The starting design is a 123-residue nanobody with no reliably predicted way of sitting on its target, a bacterial treble clef zinc finger domain-containing protein. All structures and outcomes described here are predictions from a model, untested by experiment.

Target sequence: MSTPIEEMQQLARERGGLCLSDLYINSKSKLWWQCAKGHQWQATPFSVKIRKSWCPVCANNVPHGIEKMQSLAKVKGGKCISREYINSKTTLRWQCKNGHRFQATADSVVQGSWCPKCK

Starting nanobody: EVQLVESGGGLVKPGGSLRLSCAASGFTFSTAVLAWFRQAPGKEREFVSAILRNGNTYYADSVKGRFTISRDNAKNSLYLQMNSLRAEDTAVYYCAAFIRLGSSLYSPYLDVWGQGTLVTVSS

Folding the sequences together gives this model.
Amino acid sequence: MSTPIEEMQQLARERGGLCLSDLYINSKSKLWWQCAKGHQWQATPFSVKIRKSWCPVCANNVPHGIEKMQSLAKVKGGKCISREYINSKTTLRWQCKNGHRFQATADSVVQGSWCPKCK
Amino acid sequence: EVQLVESGGGLVKPGGSLRLSCAASGFTFSTAVLAWFRQAPGKEREFVSAILRNGNTYYADSVKGRFTISRDNAKNSLYLQMNSLRAEDTAVYYCAAFIRLGSSLYSPYLDVWGQGTLVTVSS
């Protein structure tokens, strides 16, 4: 007998991917999923299991990962201007709260890098 | 700097074995979801195996029973033991880490990828 989170992993494996989340709450609470190509998105268990949805990036419905980068920028009071994200080494364009624009990879921003002009 | 560096690739005959290693730095290794992906020439990248934070492991059907994923949190290293290798296993193998950016279940994951290591299975 499998737990609900184990069932989600099985569903992902049937699609060649992975369920990144490790806690299942209910069929309407979003989980993070990953496809065989490494694209990540949020979707509910209901959407994946019942509506048979899968990777929206592979279906050309949404850009990969840019929502994550916009959330990261918001924590720093700024914006991610770029519209395309491939992975943590993707050079992205950012804007600070004072309007300065600069380029940095996602992993450098996670490590604490931010606007070089704000001192 | 967040880094993953693969090693251990090479040329091996069918039926042979290789052990891939992935050294990690710049993030808390023990809390990441870790995985191997591969990309054969002319094909799209595909999932091979993953190990979750709780230690549960998962494998693509094509490698199940032949490959074993493991990690050593003390050494910040991820491993893939590949046995009974076949020509269709020829690919560049990528180490990946998925790091939750926050404590919430809904926090996004940062994906970190290595440069890849080439495995060639040929007579």
């Amino acid at each position: 007998m499998s737990t609900p989170i184990e069932e989600m992993q099985q569903l992902a494996r049937e699609r060649g991917g992975l369920c990144l989340s490790d806690l299942y709450i209910n069929s309407k609470s979003k989980l993070w999923w990953q496809c065989a190509k490494g694209h990540q998105w949020q979707a509910t268990p209901f959407s994946v299991k019942i509506r048979k949805s899968w990777c929206p990036v592979c279906a050309n419905n949404v850009p990969h990962g840019i929502e994550k980068m916009q959330s990261l920028a918001k924590v720093k009071g700024g914006k991610c201007i770029s519209r395309e994200y491939i992975n943590s080494k993707t050079t992205l364009r950012w804007q600070c709260k004072n309007g300065h624009r600069f380029q940095a990879t996602a992993d450098s921003v996670v490590q604490g890098s931010w606007c070089p002009k704000c001192k | 700097e967040v880094q993953l560096v693969e090693s251990g690739g090479g040329l091996v005959k069918p039926g042979g074995s290789l052990r891939l290693s992935c050294a990690a730095s710049g993030f808390t290794f023990s809390t990441a979801v870790l995985a191997w992906f591969r990309q054969a020439p002319g094909k799209e990248r595909e999932f091979v195996s993953a190990i979750l934070r709780n230690g549960n492991t998962y494998y693509a059907d094509s490698v199940k029973g032949r490959f074993t994923i493991s990690r050593d949190n003390a050494k910040n290293s991820l491993y893939l033991q590949m046995n009974s290798l076949r020509a269709e296993d020829t690919a560049v193998y990528y180490c990946a880490a998925f790091i939750r950016l926050g404590s919430s279940l809904y926090s996004p994951y940062l994906d970190v990828w290595g440069q890849g290591t080439l495995v060639t299975v040929s007579s």

Residues are numbered sequentially along each chain, not by an antibody scheme. Each variant alters the binder, and is built on and compared with the best design so far.

## Variant 1: position 111

Asp111→Ala removes a negative charge from CDR3, the third binding loop, at a position with no assignable target partners. The substitution is predicted to be neutral. The binder's placement stays uncertain, and the starting design is retained.

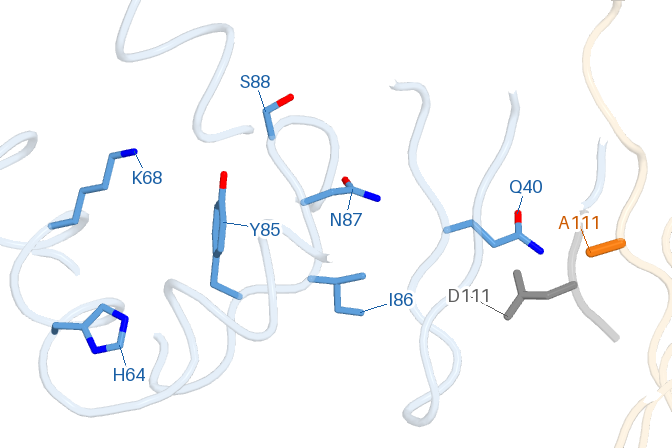
Asp111→Ala, with the old side chain in gray, the new one in orange, and target residues including Gln40, Lys68 and Tyr85 in blue. These views use one predicted model apiece and draw its polar contacts as dashes; only those that persist from model to model count as bonds in the text.

## Variant 2: positions 109 and 111

Tyr109→Ile/Asp111→Phe makes CDR3 more hydrophobic, again at residues whose contacts are unknown. The variant ranks worse and is set aside. No dependable complex emerges to explain why.

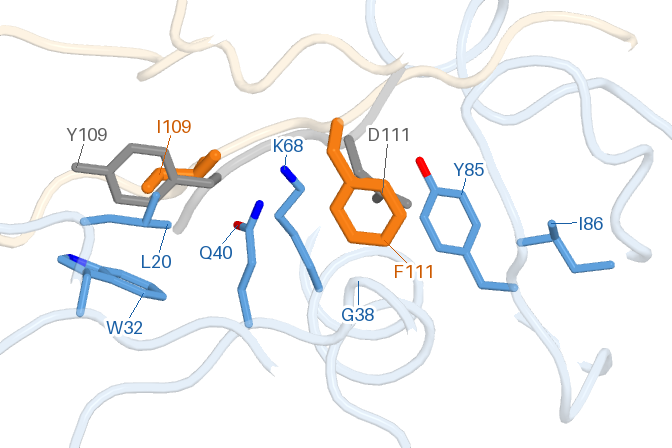
Tyr109→Ile/Asp111→Phe, shown with target Trp32, Gln40, Lys68 and Tyr85.

## Variant 3: positions 52, 53 and 101

Leu52→Val/Arg53→Tyr/Leu101→Phe alters two CDR2 residues and one in CDR3, none with established partners. The combination is predicted to be harmful and is dropped. With the docking still unresolved, no structural cause can be given.

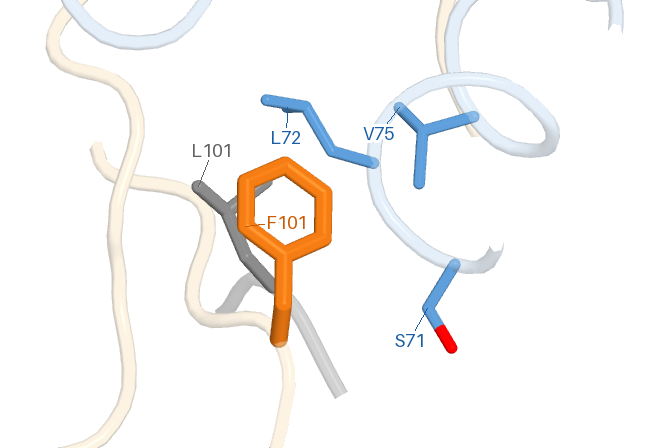
Leu101→Phe with target Ser71, Leu72 and Val75, the old binder overlaid on the variant's pose.

## Variant 4: positions 105, 106 and 109

Leu105→Pro/Tyr106→Glu/Tyr109→Leu rewrites a stretch of CDR3 that has no defined contacts. It ranks better and becomes the best design so far.

The binder now has a credible placement. Pro105 rests against target Leu23 and Ile25, Glu106 grazes target Ser29, Lys30 and Gln42, and Leu109 lies against target Trp32, Gln40 and Lys68. Proline may stiffen the loop while covering a hydrophobic patch, and glutamate may suit the nearby lysine, but their contributions cannot be separated.

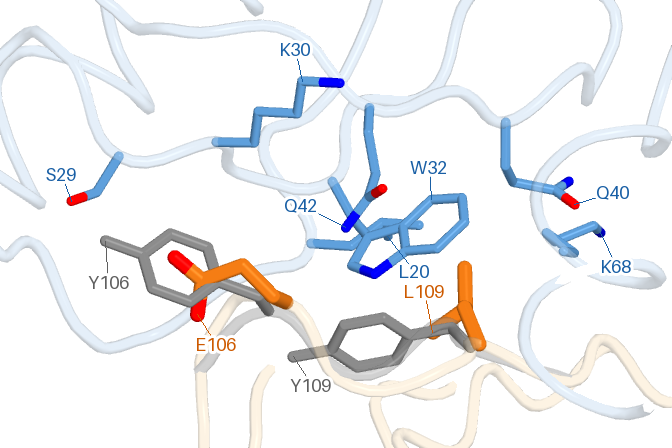
Tyr106→Glu/Tyr109→Leu, shown with target Ser29, Lys30, Trp32 and Gln40.

## Variant 5: position 58

Tyr58→Lys replaces a CDR2 ring that lies against target Gln9, Arg13 and Leu18. The substitution is predicted to be strongly deleterious and is rejected. The complex loses its defined arrangement, plausibly because lysine lacks the ring's broad packing surface and brings a positive charge near target Arg13.

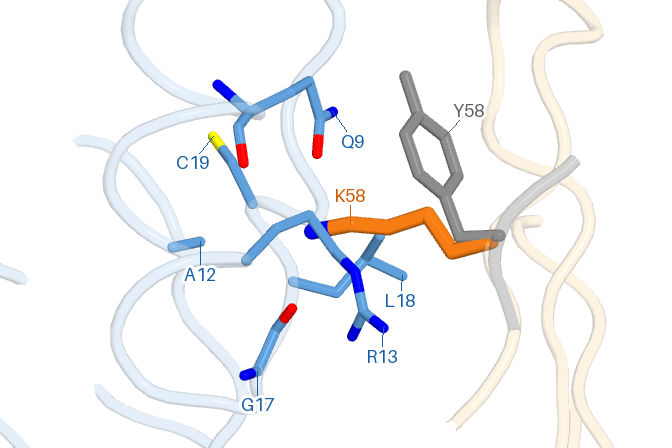
Tyr58→Lys overlaid on the earlier pose, with target Gln9, Arg13 and Leu18.

## Variant 6: position 98

Phe98→Met changes a CDR3 residue nestled against target Leu20, Gln34 and Gln40. It is predicted to diminish binding sharply, so phenylalanine stays. The variant cannot be placed reliably. Since methionine is also hydrophobic, the site probably depends on the shape and rigidity of the ring.

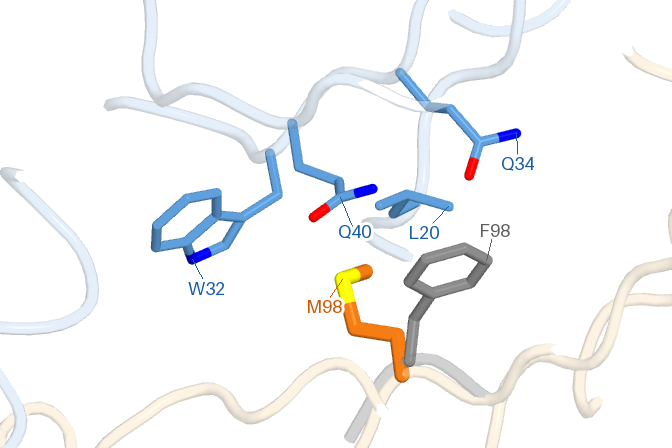
Phe98→Met overlaid on the earlier pose, with target Leu20, Trp32, Gln34 and Gln40.

## Variant 7: positions 106 and 111

Glu106→Ser/Asp111→Leu removes two negative charges. Glu106 lightly contacts target Ser29, Lys30 and Gln42. Asp111 lies against target Gln40 and Tyr85, hydrogen-bonds to that tyrosine and forms a salt bridge with target Lys68.

The variant is inferior by the score and is discarded. Its docking is uncertain, and either the loss of glutamate or the bulky, nonpolar leucine could be responsible.

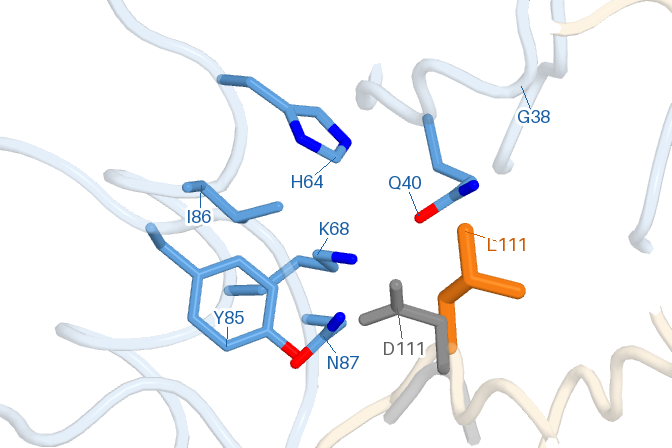
Asp111→Leu overlaid on the earlier pose, with target Gln40, Lys68 and Tyr85.

## Variant 8: positions 33, 58 and 106

Val33→Leu/Tyr58→Thr/Glu106→Tyr involves all three loops. Val33 in CDR1 meets target Leu20, Tyr58 covers target Gln9, Arg13 and Leu18, and Glu106 skims the target around Lys30.

The variant ranks far worse and is not kept. No trustworthy placement remains. Losing the Tyr58 ring is a plausible cause, given variant 5, though the other substitutions may contribute.

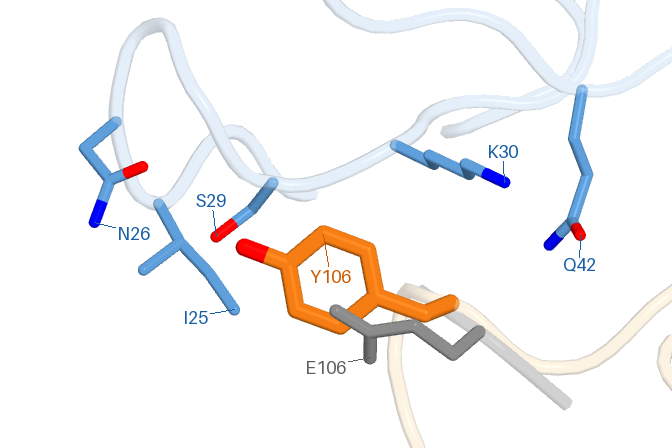
Glu106→Tyr overlaid on the earlier pose, with target Ser29, Lys30 and Gln42.

## Variant 9: positions 35 and 52

Ala35→Ser/Leu52→Arg replaces an alanine without persistent target contact and a leucine that only brushes target Gln9. The pair is predicted to boost binding and is carried forward.

Arg52 lies along target Gln9, hydrogen-bonds to the backbone of target Cys19 and Ser21, and forms a salt bridge with target Asp22. Ser35 lightly meets target Leu18 and Gln34. Among other shifts, binder Arg100 gives up its own bridge to Asp22 and settles against target Trp32, while binder Tyr58 leaves Gln9. Arginine's reach and multiple hydrogen-bond donors probably suit this acidic target loop, although neither substitution is tested alone.

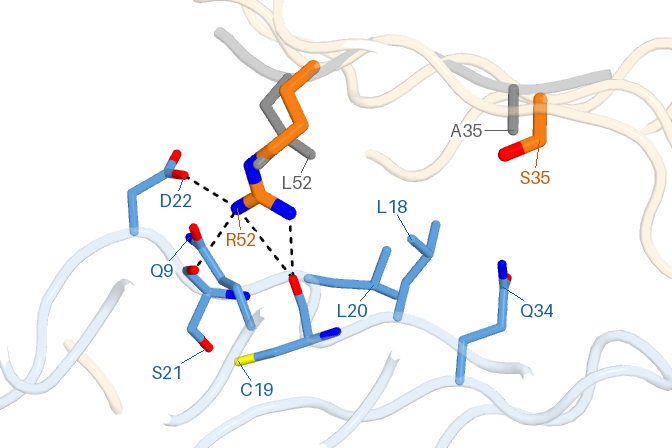
Ala35→Ser/Leu52→Arg, shown with target Gln9, Cys19, Ser21, Asp22 and Gln34.

## Variant 10: positions 29, 100 and 109

Next comes Phe29→Val/Arg100→Pro/Leu109→Gly. Phe29 has no lasting target contact, Arg100 leans on target Trp32, and Leu109 touches target Leu20, Trp32 and Gln40. The variant is superior by the score, and all three substitutions are kept.

Val29 and Pro100 make no consistent contact, and Gly109 merely grazes target Trp32 and Lys68. Binder Phe98 trades target Gln34 for Trp32, while Glu106 gains packing against target Ser29 and a hydrogen bond from its backbone to target Gln42. Binder Asp111 loses its salt bridge and hydrogen bond. Proline and glycine may reshape CDR3 so that neighboring residues fit better.

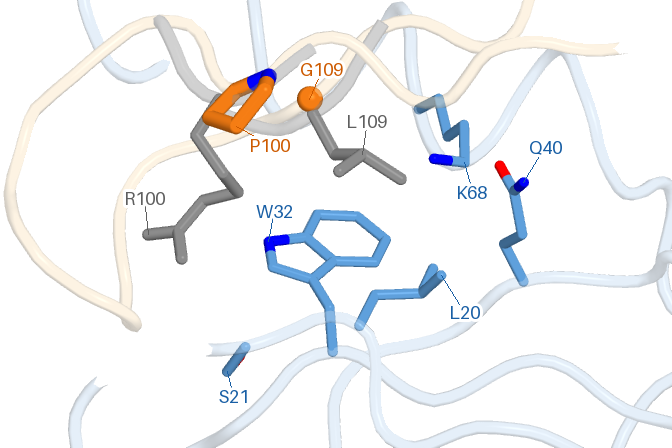
Arg100→Pro/Leu109→Gly, shown with target Leu20, Trp32, Gln40 and Lys68.

## Variant 11: positions 101 and 106

Leu101→Phe/Glu106→Tyr introduces two aromatic rings. Leu101 brushes target Leu72 and Val110, while Glu106 rests on target Ser29 and Lys30 and hydrogen-bonds to the latter's backbone. The pair is predicted to be very harmful and is dropped.

Phe101 packs more fully against the same partners, and Tyr106 hydrogen-bonds to target Ser29 but loses Lys30. New contacts also appear elsewhere, including a restored salt bridge from binder Asp111 to target Lys68. Losing the glutamate's fit at Lys30 may outweigh these gains.

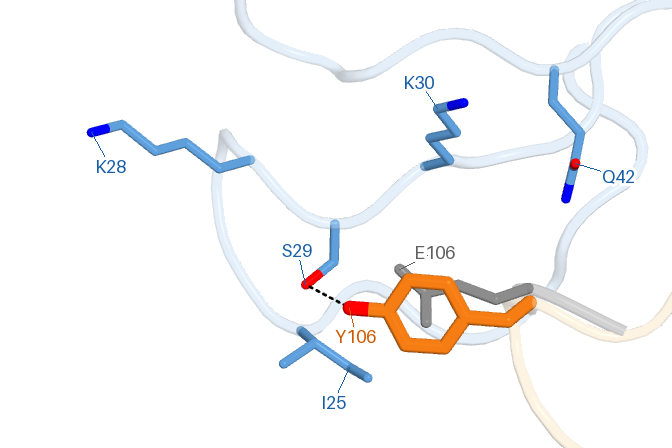
Glu106→Tyr, shown with target Lys28, Ser29, Lys30 and Gln42.

## Variant 12: position 111

Asp111→Gly removes a side chain that sits against target Gln40 and Lys68. The substitution is predicted to be beneficial and joins the best design so far.

Gly111 only skims target Gln40, but hydrogen bonds form from binder Ser35 to target Gln34 and from the Pro105 backbone to target Gln42. The aspartate no longer had a salt bridge to lose, and glycine may let the loop settle. Alanine's neutrality in variant 1 belongs to a different, undocked background.

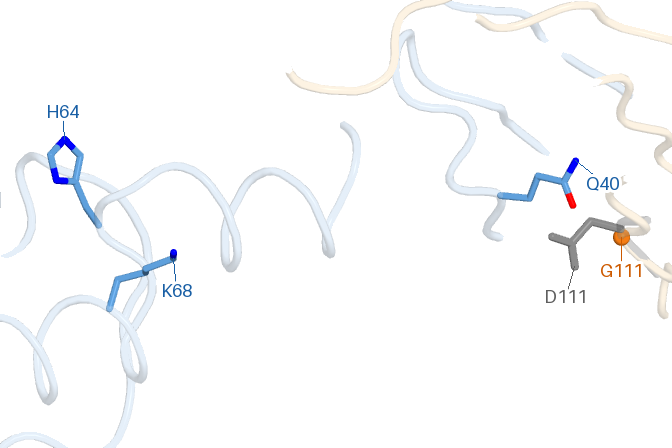
Asp111→Gly, shown with target Gln40, His64 and Lys68.

## Variant 13: positions 33 and 53

Val33→Glu/Arg53→His changes the valine beside target Leu20 and an arginine salt-bridged to target Asp22. The variant ranks much worse and is set aside.

Glu33 still meets Leu20, and His53 touches and hydrogen-bonds to Asp22, but without a salt bridge. Placing a charge against leucine and weakening the positive charge near aspartate are both plausible costs.

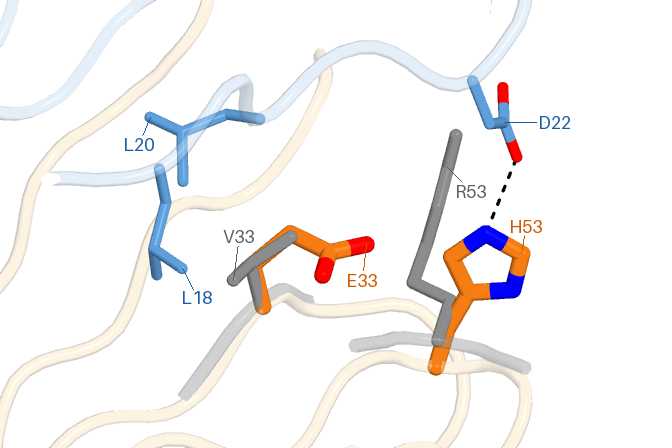
Val33→Glu/Arg53→His, shown with target Leu18, Leu20 and Asp22.

## Variant 14: positions 52, 98 and 105

Arg52→Leu/Phe98→Leu/Pro105→Ser affects three patches. Arg52 bonds to target Cys19, Ser21 and Asp22; Phe98 contacts target Leu20, Trp32 and Gln40; and Pro105 covers target Leu23, Ile25 and Leu31. The combination is predicted to diminish binding greatly and is rejected.

Leu52 only grazes target Gln9 and Cys19, Leu98 retains the ring's partners, and Ser105 exchanges hydrophobic packing for a hydrogen bond to the target Lys30 backbone. The lost arginine network and proline packing probably matter, and the missing aromatic ring may too.

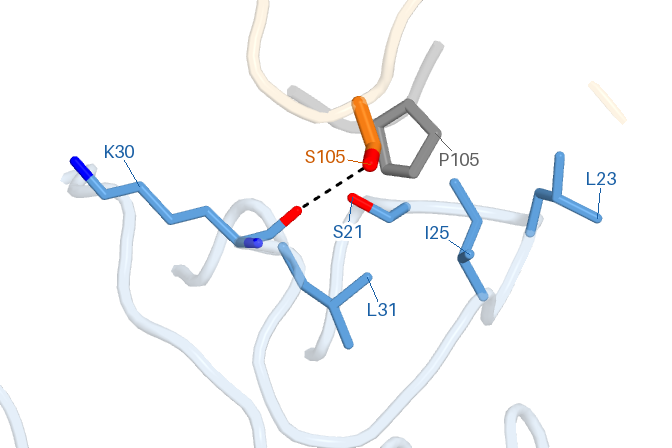
Pro105→Ser, shown with target Leu23, Ile25, Lys30 and Leu31.

## Variant 15: positions 106 and 108

Glu106→Asn/Pro108→Trp replaces the glutamate at target Ser29 and Lys30 and a proline that brushes target Trp32. The variant is inferior by the score and is not adopted.

Asn106 hydrogen-bonds instead to target Ser21 and the target Leu23 backbone, while Trp108, despite its size, still only brushes Trp32. Binder Pro105 loses its contacts with target Ile25, Leu31 and Gln42, suggesting that the loop shifts away from a favorable fit.

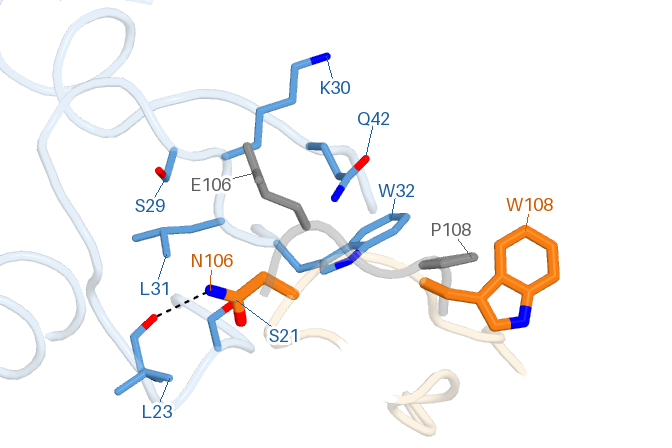
Glu106→Asn/Pro108→Trp, shown with target Ser21, Leu23, Lys30 and Trp32.

## The resulting design

Variant 12 is the best overall and ranks far better than the start. It carries Phe29→Val/Ala35→Ser/Leu52→Arg/Arg100→Pro/Leu105→Pro/Tyr106→Glu/Tyr109→Gly/Asp111→Gly.

Its sequence: EVQLVESGGGLVKPGGSLRLSCAASGFTVSTAVLSWFRQAPGKEREFVSAIRRNGNTYYADSVKGRFTISRDNAKNSLYLQMNSLRAEDTAVYYCAAFIPLGSSPESPGLGVWGQGTLVTVSS

The confidently predicted interface extends beyond the loops. Binder framework residues Phe37, Glu44, Arg45, Phe47 and Trp113 engage the target segment from Ala36 to Gly38, with a salt bridge between Glu44 and target Lys37. These positions were never varied.

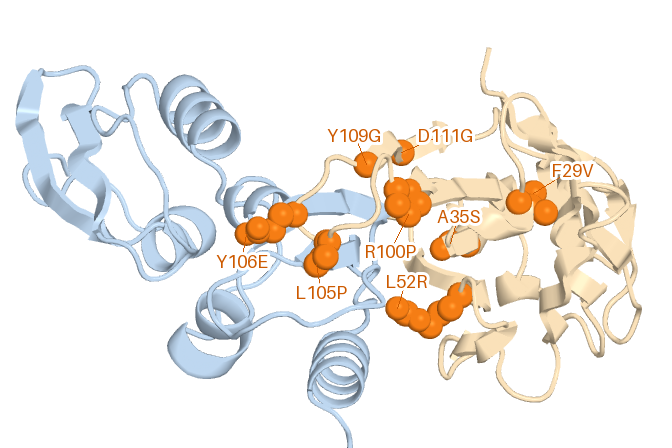
The whole final complex, with the target in pale blue, the binder in pale orange, and side chains that differ from the start as orange spheres.

## What this target wants

The predictions favor hydrophobic packing alongside well-placed charges. The clearest preferences, each supported by a single substitution, are aromatic rings at binder position 58, against target Arg13 and Leu18, and at 98, against target Leu20 and Trp32.

Combined substitutions suggest arginines at binder positions 52 and 53 facing target Asp22, a compact nonpolar residue at 33 beside target Leu20, and serine at 35 for target Gln34. In CDR3 they point to proline at 105 on target Leu23, Ile25 and Leu31, followed by glutamate at 106 beside target Lys30. Glycine is favored at binder position 111 and, less certainly, at 109, together with proline at 100.

The predictions argue against removing either aromatic anchor, reducing the positive charge near target Asp22, or putting polar side chains on the hydrophobic patches. They also disfavor giving up binder Glu106, even when the replacement makes new hydrogen bonds.